# Substitutions in a nanobody directed at an Actinomycetes DUF190 domain-containing protein

The helical site on this DUF190 domain-containing protein from Actinomycetes poses a mixed chemical problem. Alanine, leucine and proline lie among charged side chains, many of them acidic, so a binder must cover nonpolar surface while accommodating groups that are costly to remove from water. All structures and binding effects described here are computed, not measured.

Target sequence: MKLSGPARRLSIFIGESDQHHHEPLYHEIVRRARNAGLAGASVFRGIEGYGASSHIHTTRILSLSEDLPLVVIIVDTEAKIEAFLPQLDELIGEGLVIIDDVEVIKYVGRKPEPGSEPGPEGDDAAAHRRHRWGRS

Starting nanobody sequence: EVQLQASGGGLVQPGGSLRLSCAASGIIVSNNVMSWYRQAPGKQREVVATISLSGSLYYQDSVEGRFTISRDMAKNTVYLQMNSLKPEDTAVYFCNAFRRRGGFKNYWGQGTQVTVSS

The two are predicted to dock like this:
Amino acid sequence: MKLSGPARRLSIFIGESDQHHHEPLYHEIVRRARNAGLAGASVFRGIEGYGASSHIHTTRILSLSEDLPLVVIIVDTEAKIEAFLPQLDELIGEGLVIIDDVEVIKYVGRKPEPGSEPGPEGDDAAAHRRHRWGRS
Amino acid sequence: EVQLQASGGGLVQPGGSLRLSCAASGIIVSNNVMSWYRQAPGKQREVVATISLSGSLYYQDSVEGRFTISRDMAKNTVYLQMNSLKPEDTAVYFCNAFRRRGGFKNYWGQGTQVTVSS
Repeated sequence: MKLSGPARRLSIFIGESDQHHHEPLYHEIVRRARNAGLAGASVFRGIEGYGASSHIHTTRILSLSEDLPLVVIIVDTEAKIEAFLPQLDELIGEGLVIIDDVEVIKYVGRKPEPGSEPGPEGDDAAAHRRHRWGRS
Repeated sequence: EVQLQASGGGLVQPGGSLRLSCAASGIIVSNNVMSWYRQAPGKQREVVATISLSGSLYYQDSVEGRFTISRDMAKNTVYLQMNSLKPEDTAVYFCNAFRRRGGFKNYWGQGTQVTVSS
């Protein structure tokens, strides 16, 4: 599989404390992206922000929680991104989702050699962490 | 107003074939991202195949080479041709239409059961 040239960048703006069925929403988004075979997903934590509710997410003044703004960024082909979007409608009750066109210059990873057992996305994969942006 | 009528499920032996149909009304299939999803008992719903607005195709790795999504503009219908069926393909299959522009609109059809067993 190869990811290069024209692609889509999906950017998902949510709160760190947002949840889906008793689990952090950002984690559920990343899990679903991995299960959908997307090339990678990265979560970035902001230091301050607000959204449609005009509620300020910050650690600065009266906020002692870890409810900071997050952005989940996913880059993949048009078809894979569009196949993923319906799941976001199910997950995102409040937040911002945008798509823009990008050009992928380089996306590389290492394939396991025959007979080696790096942790694939199976039951045992949870014991090993890998850079997600380097997989396809 | 919007209706997605999925049909074509049934019981089939391993190695067999089925063709699912999703007749749409209230939307135009070429103006939406059209997908087939499936959900096995006790599992989360997963995307199986998608045809994008531009006509680009996506398939889940486990079905690529065996399943084909297509659309018929004249009949406003989306199909999923499923060949070389395996017991692992047993699930309820759902047709989905997703409108990206003008605010997200996510339309689901009723499921149709596909059972692959000997």

Numbering is sequential along each chain and follows no antibody scheme. Each variant is made from the best nanobody so far, called the parent.

(1) V33M/L53I/S54A/Y58H alters CDR1 and CDR2. Binder Val33 and the Leu53 backbone contact target Glu82, and binder Ser54 hydrogen-bonds to target Glu78. Binder Tyr58 bonds to the target's Ala36 backbone and lies against its Ala79, Lys80 and Ala83. The predicted outcome for target engagement is a loss, and the parent stays. No reliable pose emerges, and the four effects cannot be separated.

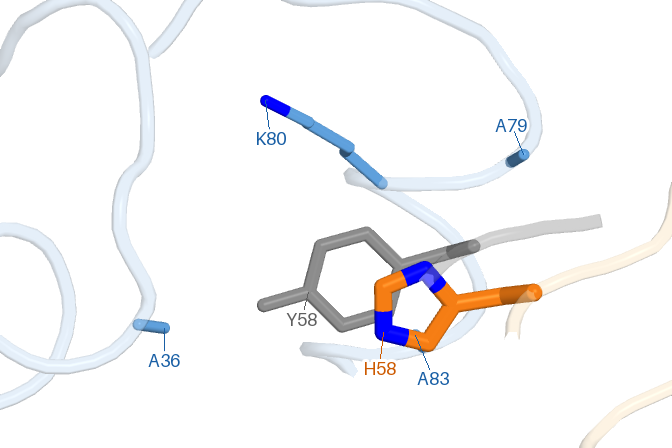
Y58H is shown with the old side chain in gray, the new in orange, and target Ala36, Ala79, Lys80 and Ala83 in blue. Each close-up shows one of several predicted models, with close polar atoms joined by dashes; the text goes by what most predictions agree on, which may be fewer bonds.

(2) L53D/S56Y/L57W/F98P alters CDR2 and CDR3. Binder Leu53 and Ser56 hydrogen-bond to target Glu82 and Glu78, respectively, binder Leu57 grazes target Ala79, and binder Phe98 covers target Leu85 and Pro86. With these substitutions, the target is expected to find the binder a looser partner, so none is kept. The pose is uncertain, but aspartate near glutamates and proline's backbone constraint are plausible liabilities.

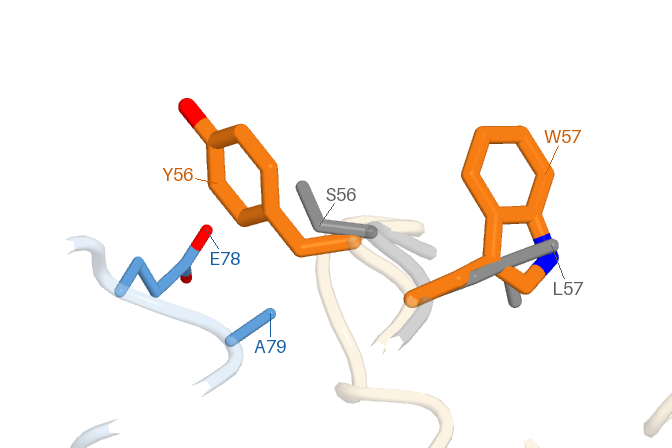
S56Y/L57W is overlaid on the parent's pose beside target Glu78 and Ala79.

(3) K105G removes a CDR3 side chain that has no persistent target contact. The variant is predicted to gain substantial affinity and becomes the parent. Gly105 makes no steady contact either, but binder Ser52, Phe104 and Trp108 now meet target Ala79, Asp89 and Pro86, respectively. Glycine's backbone freedom may let the loop and its neighbors settle more closely.

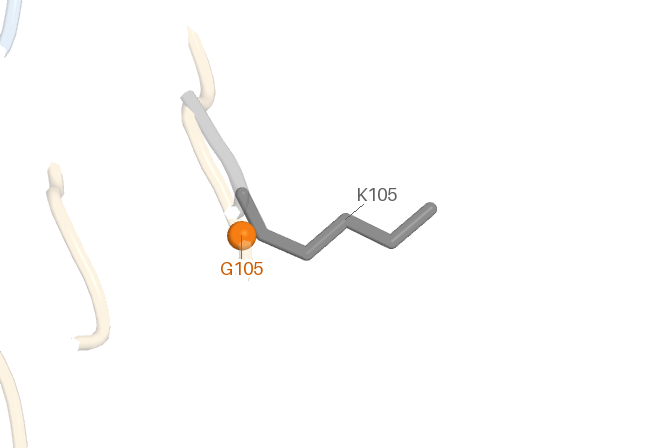
K105G is shown with no target residue close enough to draw.

(4) N106H replaces a CDR3 asparagine that rests on target Pro86 and Asp89, hydrogen-bonding to the proline backbone and to the aspartate. The computed outcome is a large loss of engagement, and Asn106 stays. No dependable pose is found, but the bulkier ring probably cannot reproduce the amide's bonding geometry.

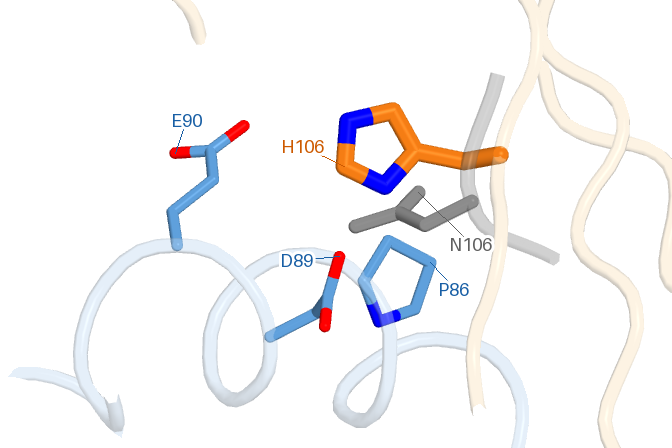
N106H is shown with target Pro86, Asp89 and Glu90.

(5) V33R changes the CDR1 valine lying against target Glu82. The modelled binder becomes a far looser partner, and the parent is retained. Although arginine could in principle pair with glutamate, no credible pose results, suggesting that the position lacks room for it.

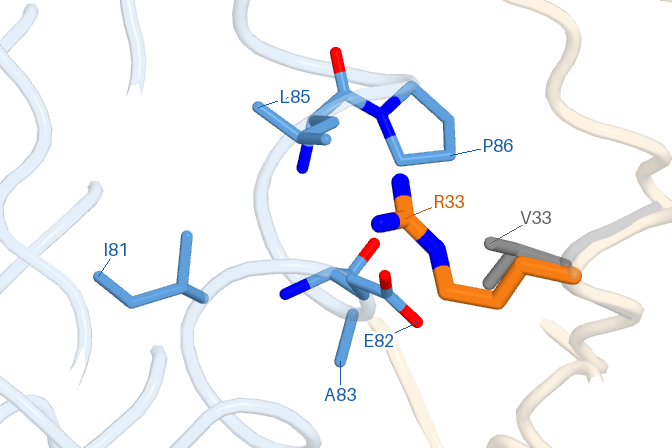
V33R is overlaid on the parent's pose near target Ile81, Glu82, Ala83, Leu85 and Pro86.

(6) F98W enlarges the CDR3 ring that covers target Leu85, Pro86 and Asp89. The variant is predicted to lose affinity and is set aside. Trp98 keeps those contacts and hydrogen-bonds to target Asp89, while binder Ser56 gains a bond to target Glu78. However, binder Asn106 and Gln44 lose their bonds to target Asp89 and Glu28, and binder Ser52 leaves target Ala79. The larger ring may displace more useful interactions than it adds.

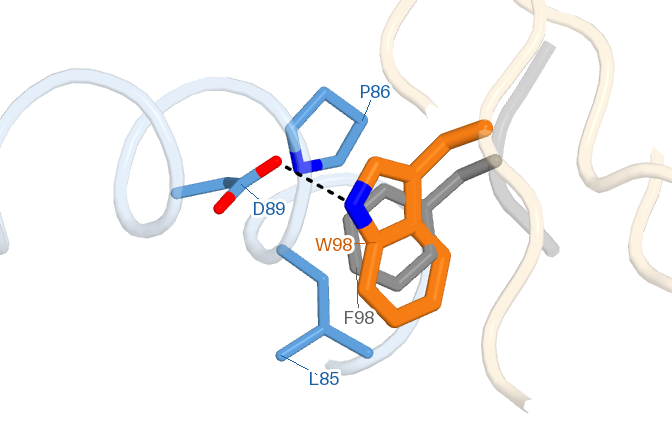
F98W is shown with target Leu85, Pro86 and Asp89.

(7) V33R/S52H/Y58F/F98S spans all three loops. On the target, the valine touches Glu82, the serine Glu78 and Ala79, the tyrosine Ala36 and the patch around Lys80, and the phenylalanine Leu85, Pro86 and Asp89. The predicted outcome is a large loss, leaving the parent in place. No pose is trustworthy. V33R, damaging by itself, may suffice to explain the result.

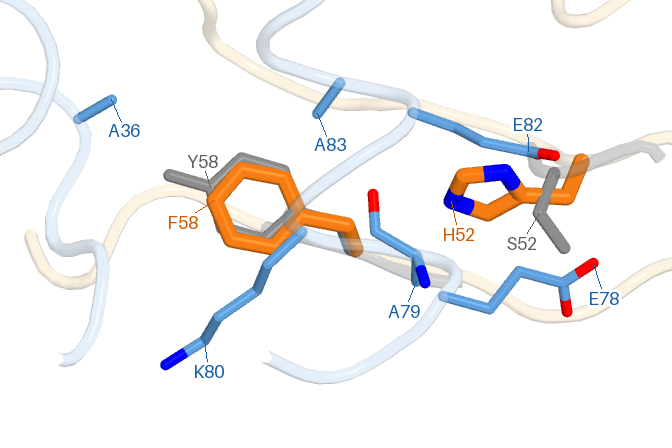
Y58F/S52H is overlaid on the parent's pose with target Ala36, Glu78, Ala79, Lys80, Glu82 and Ala83.

(8) L57F/Y58W enlarges two CDR2 residues. The leucine skims target Ala79, while the tyrosine bonds to target Ala36 and covers target Ala79, Lys80 and Ala83. The target is expected to find this variant a looser partner, and it is not kept. Binder Trp58 preserves the packing without the hydrogen bond, and Phe57 has no steady contact. Loss of the tyrosine hydroxyl is a plausible cause, though it is not isolated.

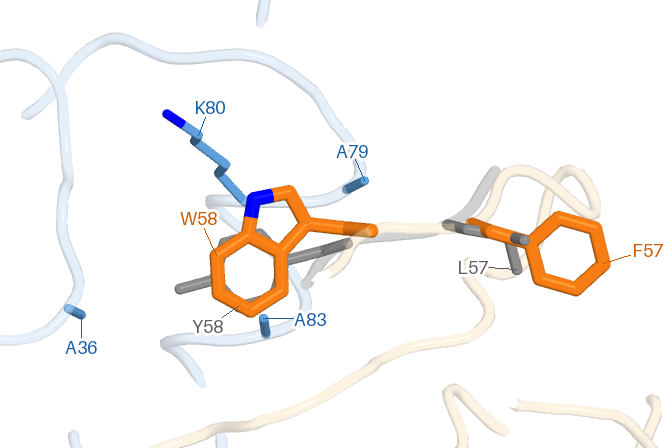
Y58W/L57F is shown with target Ala36, Ala79, Lys80 and Ala83.

(9) V33A/R100L changes two residues that touch target Glu82. Binder Arg100, in CDR3, forms a salt bridge with it and contacts target Leu85, but also sits near the like charge of target Arg8. The variant gains predicted affinity and becomes the parent. Binder Ala33, Leu100 and now Leu53 lie against target Glu82, and Leu100 retains the contact with target Leu85. Reduced crowding and relief of charge repulsion may together outweigh the lost salt bridge.

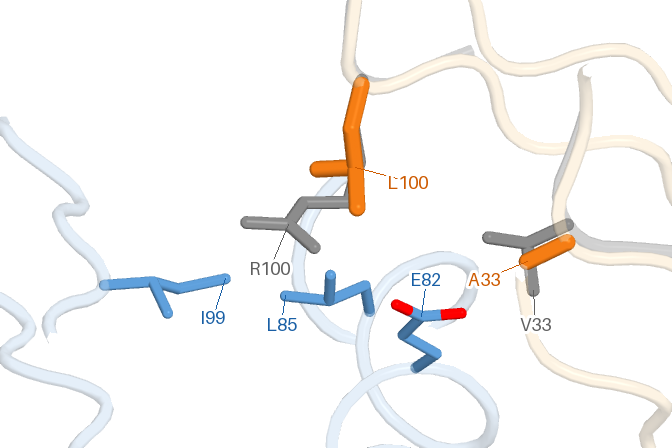
R100L/V33A is shown with target Glu82, Leu85 and Ile99.

(10) S52T adds a methyl group to a CDR2 serine that hydrogen-bonds to target Glu78 and touches target Ala79. The computed outcome is essentially no change, and Ser52 stays. Thr52 contacts target Glu78, Ala79 and Glu82 without that bond. Binder Leu53 and Leu100 lose contact with target Glu82, while Leu100 reaches target Ile99, so gains and losses appear to cancel.

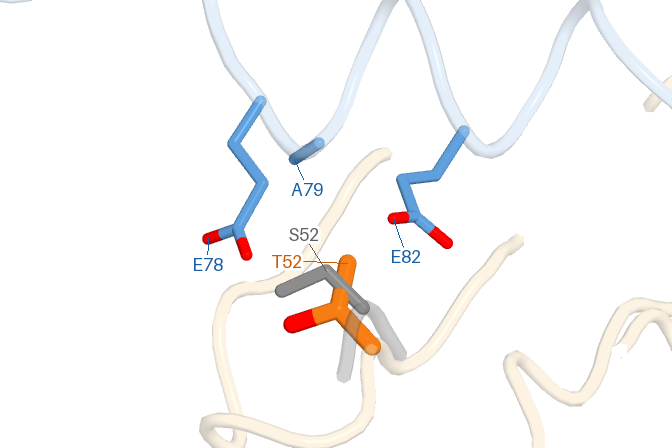
S52T is shown with target Glu78, Ala79 and Glu82.

(11) I28T/L53S/L57I/F98L alters all three loops. Binder Ile28 has no steady contact, Leu53 meets target Glu82 through packing and a backbone hydrogen bond, binder Leu57 brushes target Ala79, and binder Phe98 covers target Leu85, Pro86 and Asp89. The variant is modelled as a tighter partner and becomes the parent. Binder Ser53 keeps the backbone bond and adds a side-chain bond to target Glu82, while binder Leu98 still covers target Leu85 and Pro86. Thr28 and Ile57 remain peripheral, and binder Val47 leaves target Ala83. The new hydroxyl–carboxylate bond may help, but no substitution can be credited alone.

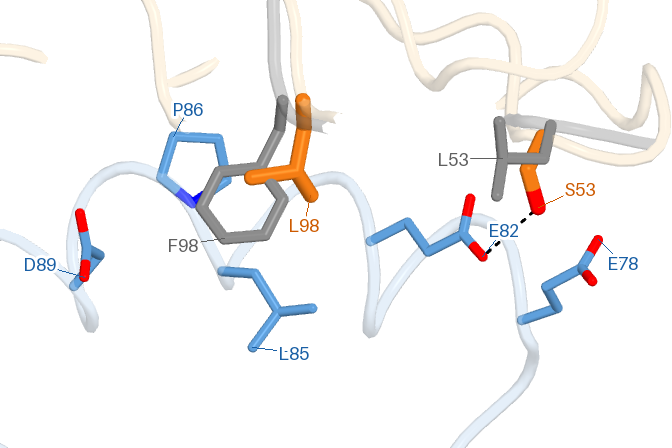
F98L/L53S is shown with target Glu78, Glu82, Leu85, Pro86 and Asp89.

(12) A33V restores valine where the CDR1 alanine touches target Glu82. The variant is expected to lose affinity, so Ala33 stays. Valine keeps that contact and binder Val47 regains target Ala83, but binder Ser52 leaves target Glu78 and Ala79 to bond with Glu82. The extra bulk probably disturbs the seating of CDR2, consistent with alanine having contributed in variant 9.

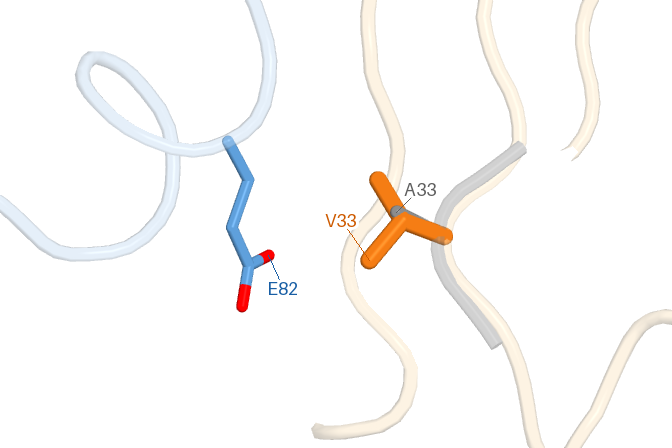
A33V is shown with target Glu82.

(13) S35R/Y58W replaces a CDR1 serine that grazes target Ala83 and the tyrosine that links target Ala36 with Ala79, Lys80 and Ala83. The predicted outcome is a large loss of engagement, and neither is kept. The pose shifts: binder Trp58 has no steady contact, and Arg35 only brushes target Glu82 and Ala83. Despite new CDR2 bonds to target Glu78, binder Ala33 and Tyr37 lose their contacts. Since Trp58 stays packed in variant 8, the long arginine may drive the shift, although the parents differ.

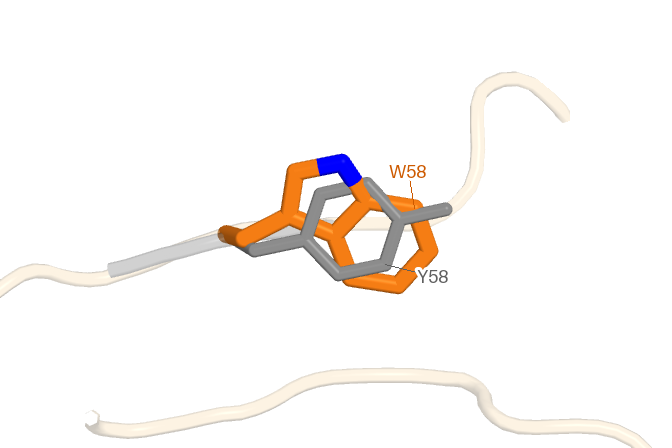
Y58W is shown with the parent laid onto the new pose and no target residue close enough to draw.

(14) S52A/L100E changes the serine that bonds to target Glu78 and touches target Ala79, and the leucine resting on target Glu82. The target is predicted to find this binder a far looser partner, and the parent stands. No reliable pose is available. Repulsion between binder Glu100 and target Glu82 seems the likelier cause, since variant 10 gives up the serine's bond without evident cost.

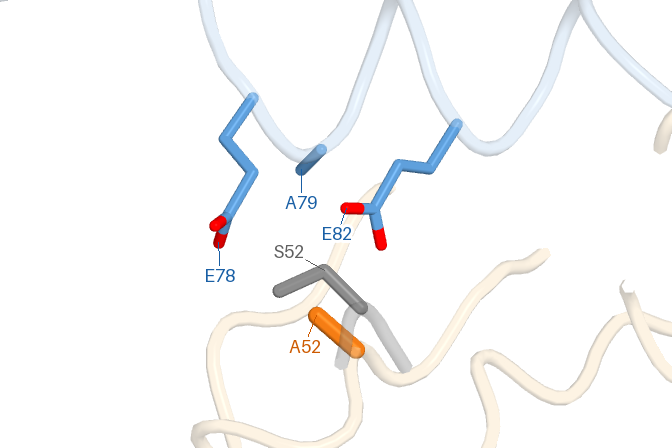
S52A is overlaid on the parent's pose with target Glu78, Ala79 and Glu82.

(15) S53Y/N106Y replaces the serine bonded to target Glu82 and the asparagine bonded to target Pro86 and Asp89. The variant is computed to lose much affinity and is discarded. Its pose is unresolved. The result resembles N106H, suggesting that rings fit poorly at binder position 106, though Tyr53 may also contribute.

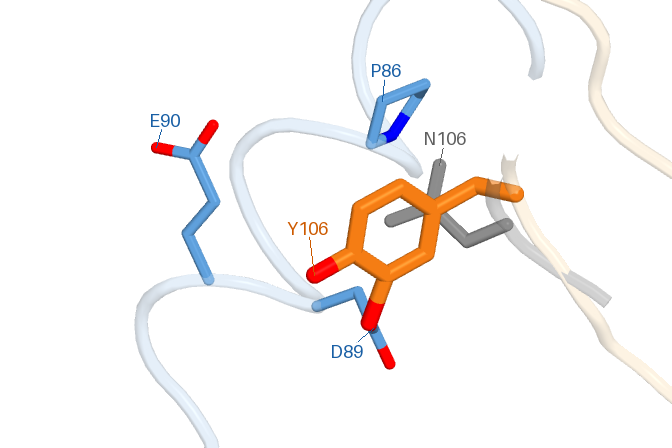
N106Y is shown with target Pro86, Asp89 and Glu90.

(16) S56Q lengthens a CDR2 residue that lightly touches target Glu78 and Ala79. The predicted outcome is no appreciable change, and Ser56 stays. Binder Gln56 bonds to the backbone of target Ala79, and the binder's Ser54 backbone bonds to target Glu78. These bonds may merely repay the cost of ordering and desolvating a flexible side chain.

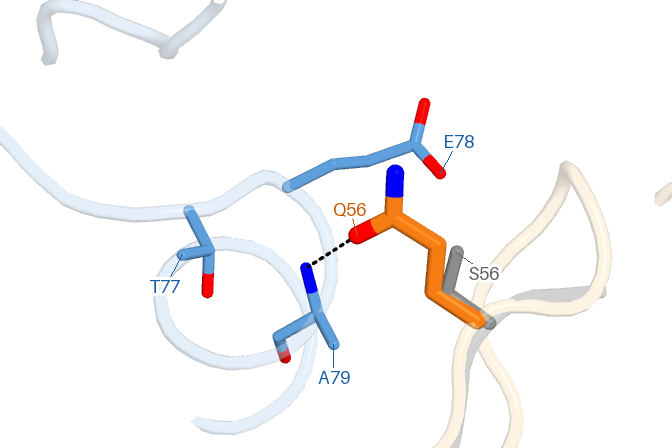
S56Q is shown with target Thr77, Glu78 and Ala79.

The best design is variant 11, which carries I28T/V33A/L53S/L57I/F98L/R100L/K105G. It has a confidently modelled interface and is predicted to bind far better than the starting nanobody.

Final sequence: EVQLQASGGGLVQPGGSLRLSCAASGITVSNNAMSWYRQAPGKQREVVATISSSGSIYYQDSVEGRFTISRDMAKNTVYLQMNSLKPEDTAVYFCNALRLRGGFGNYWGQGTQVTVSS

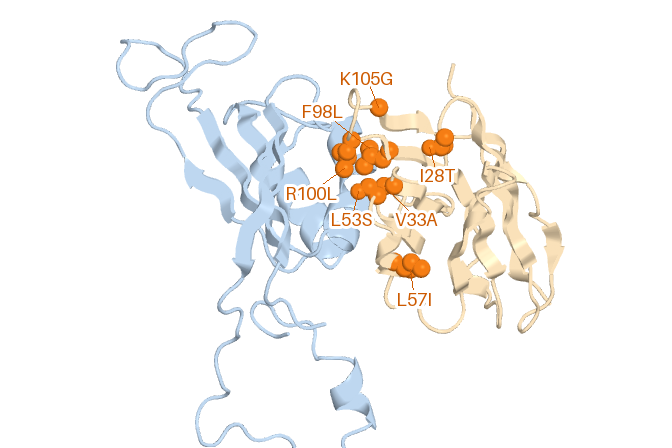
The final complex shows the target in pale blue, the binder in pale orange, and side chains differing from the start as orange spheres.

The predictions favor compact, neutral hydrogen-bond donors facing the target's carboxylates: binder Ser52 and Ser54 at target Glu78, binder Ser53 at target Glu82, and especially binder Asn106 at target Asp89 and the Pro86 backbone. They also favor binder Tyr58, which combines packing with a bond to target Ala36, a small alanine at binder position 33, and glycine at 105. Leucines at binder positions 98 and 100 suit the surface around target Glu82, Leu85 and Pro86, though neither is tested alone. In the binder's framework, Tyr37 and Trp108 flank target Pro86, Gln44 bonds to target Glu28 and Arg31, and Arg45 pairs with target Glu90, but these positions are never varied.

The predictions disfavor added bulk at binder positions 33 and 98 and rings at 106. Less directly, combined substitutions argue against replacing Tyr58, placing arginine at 35, or introducing acidic side chains beside target Glu82.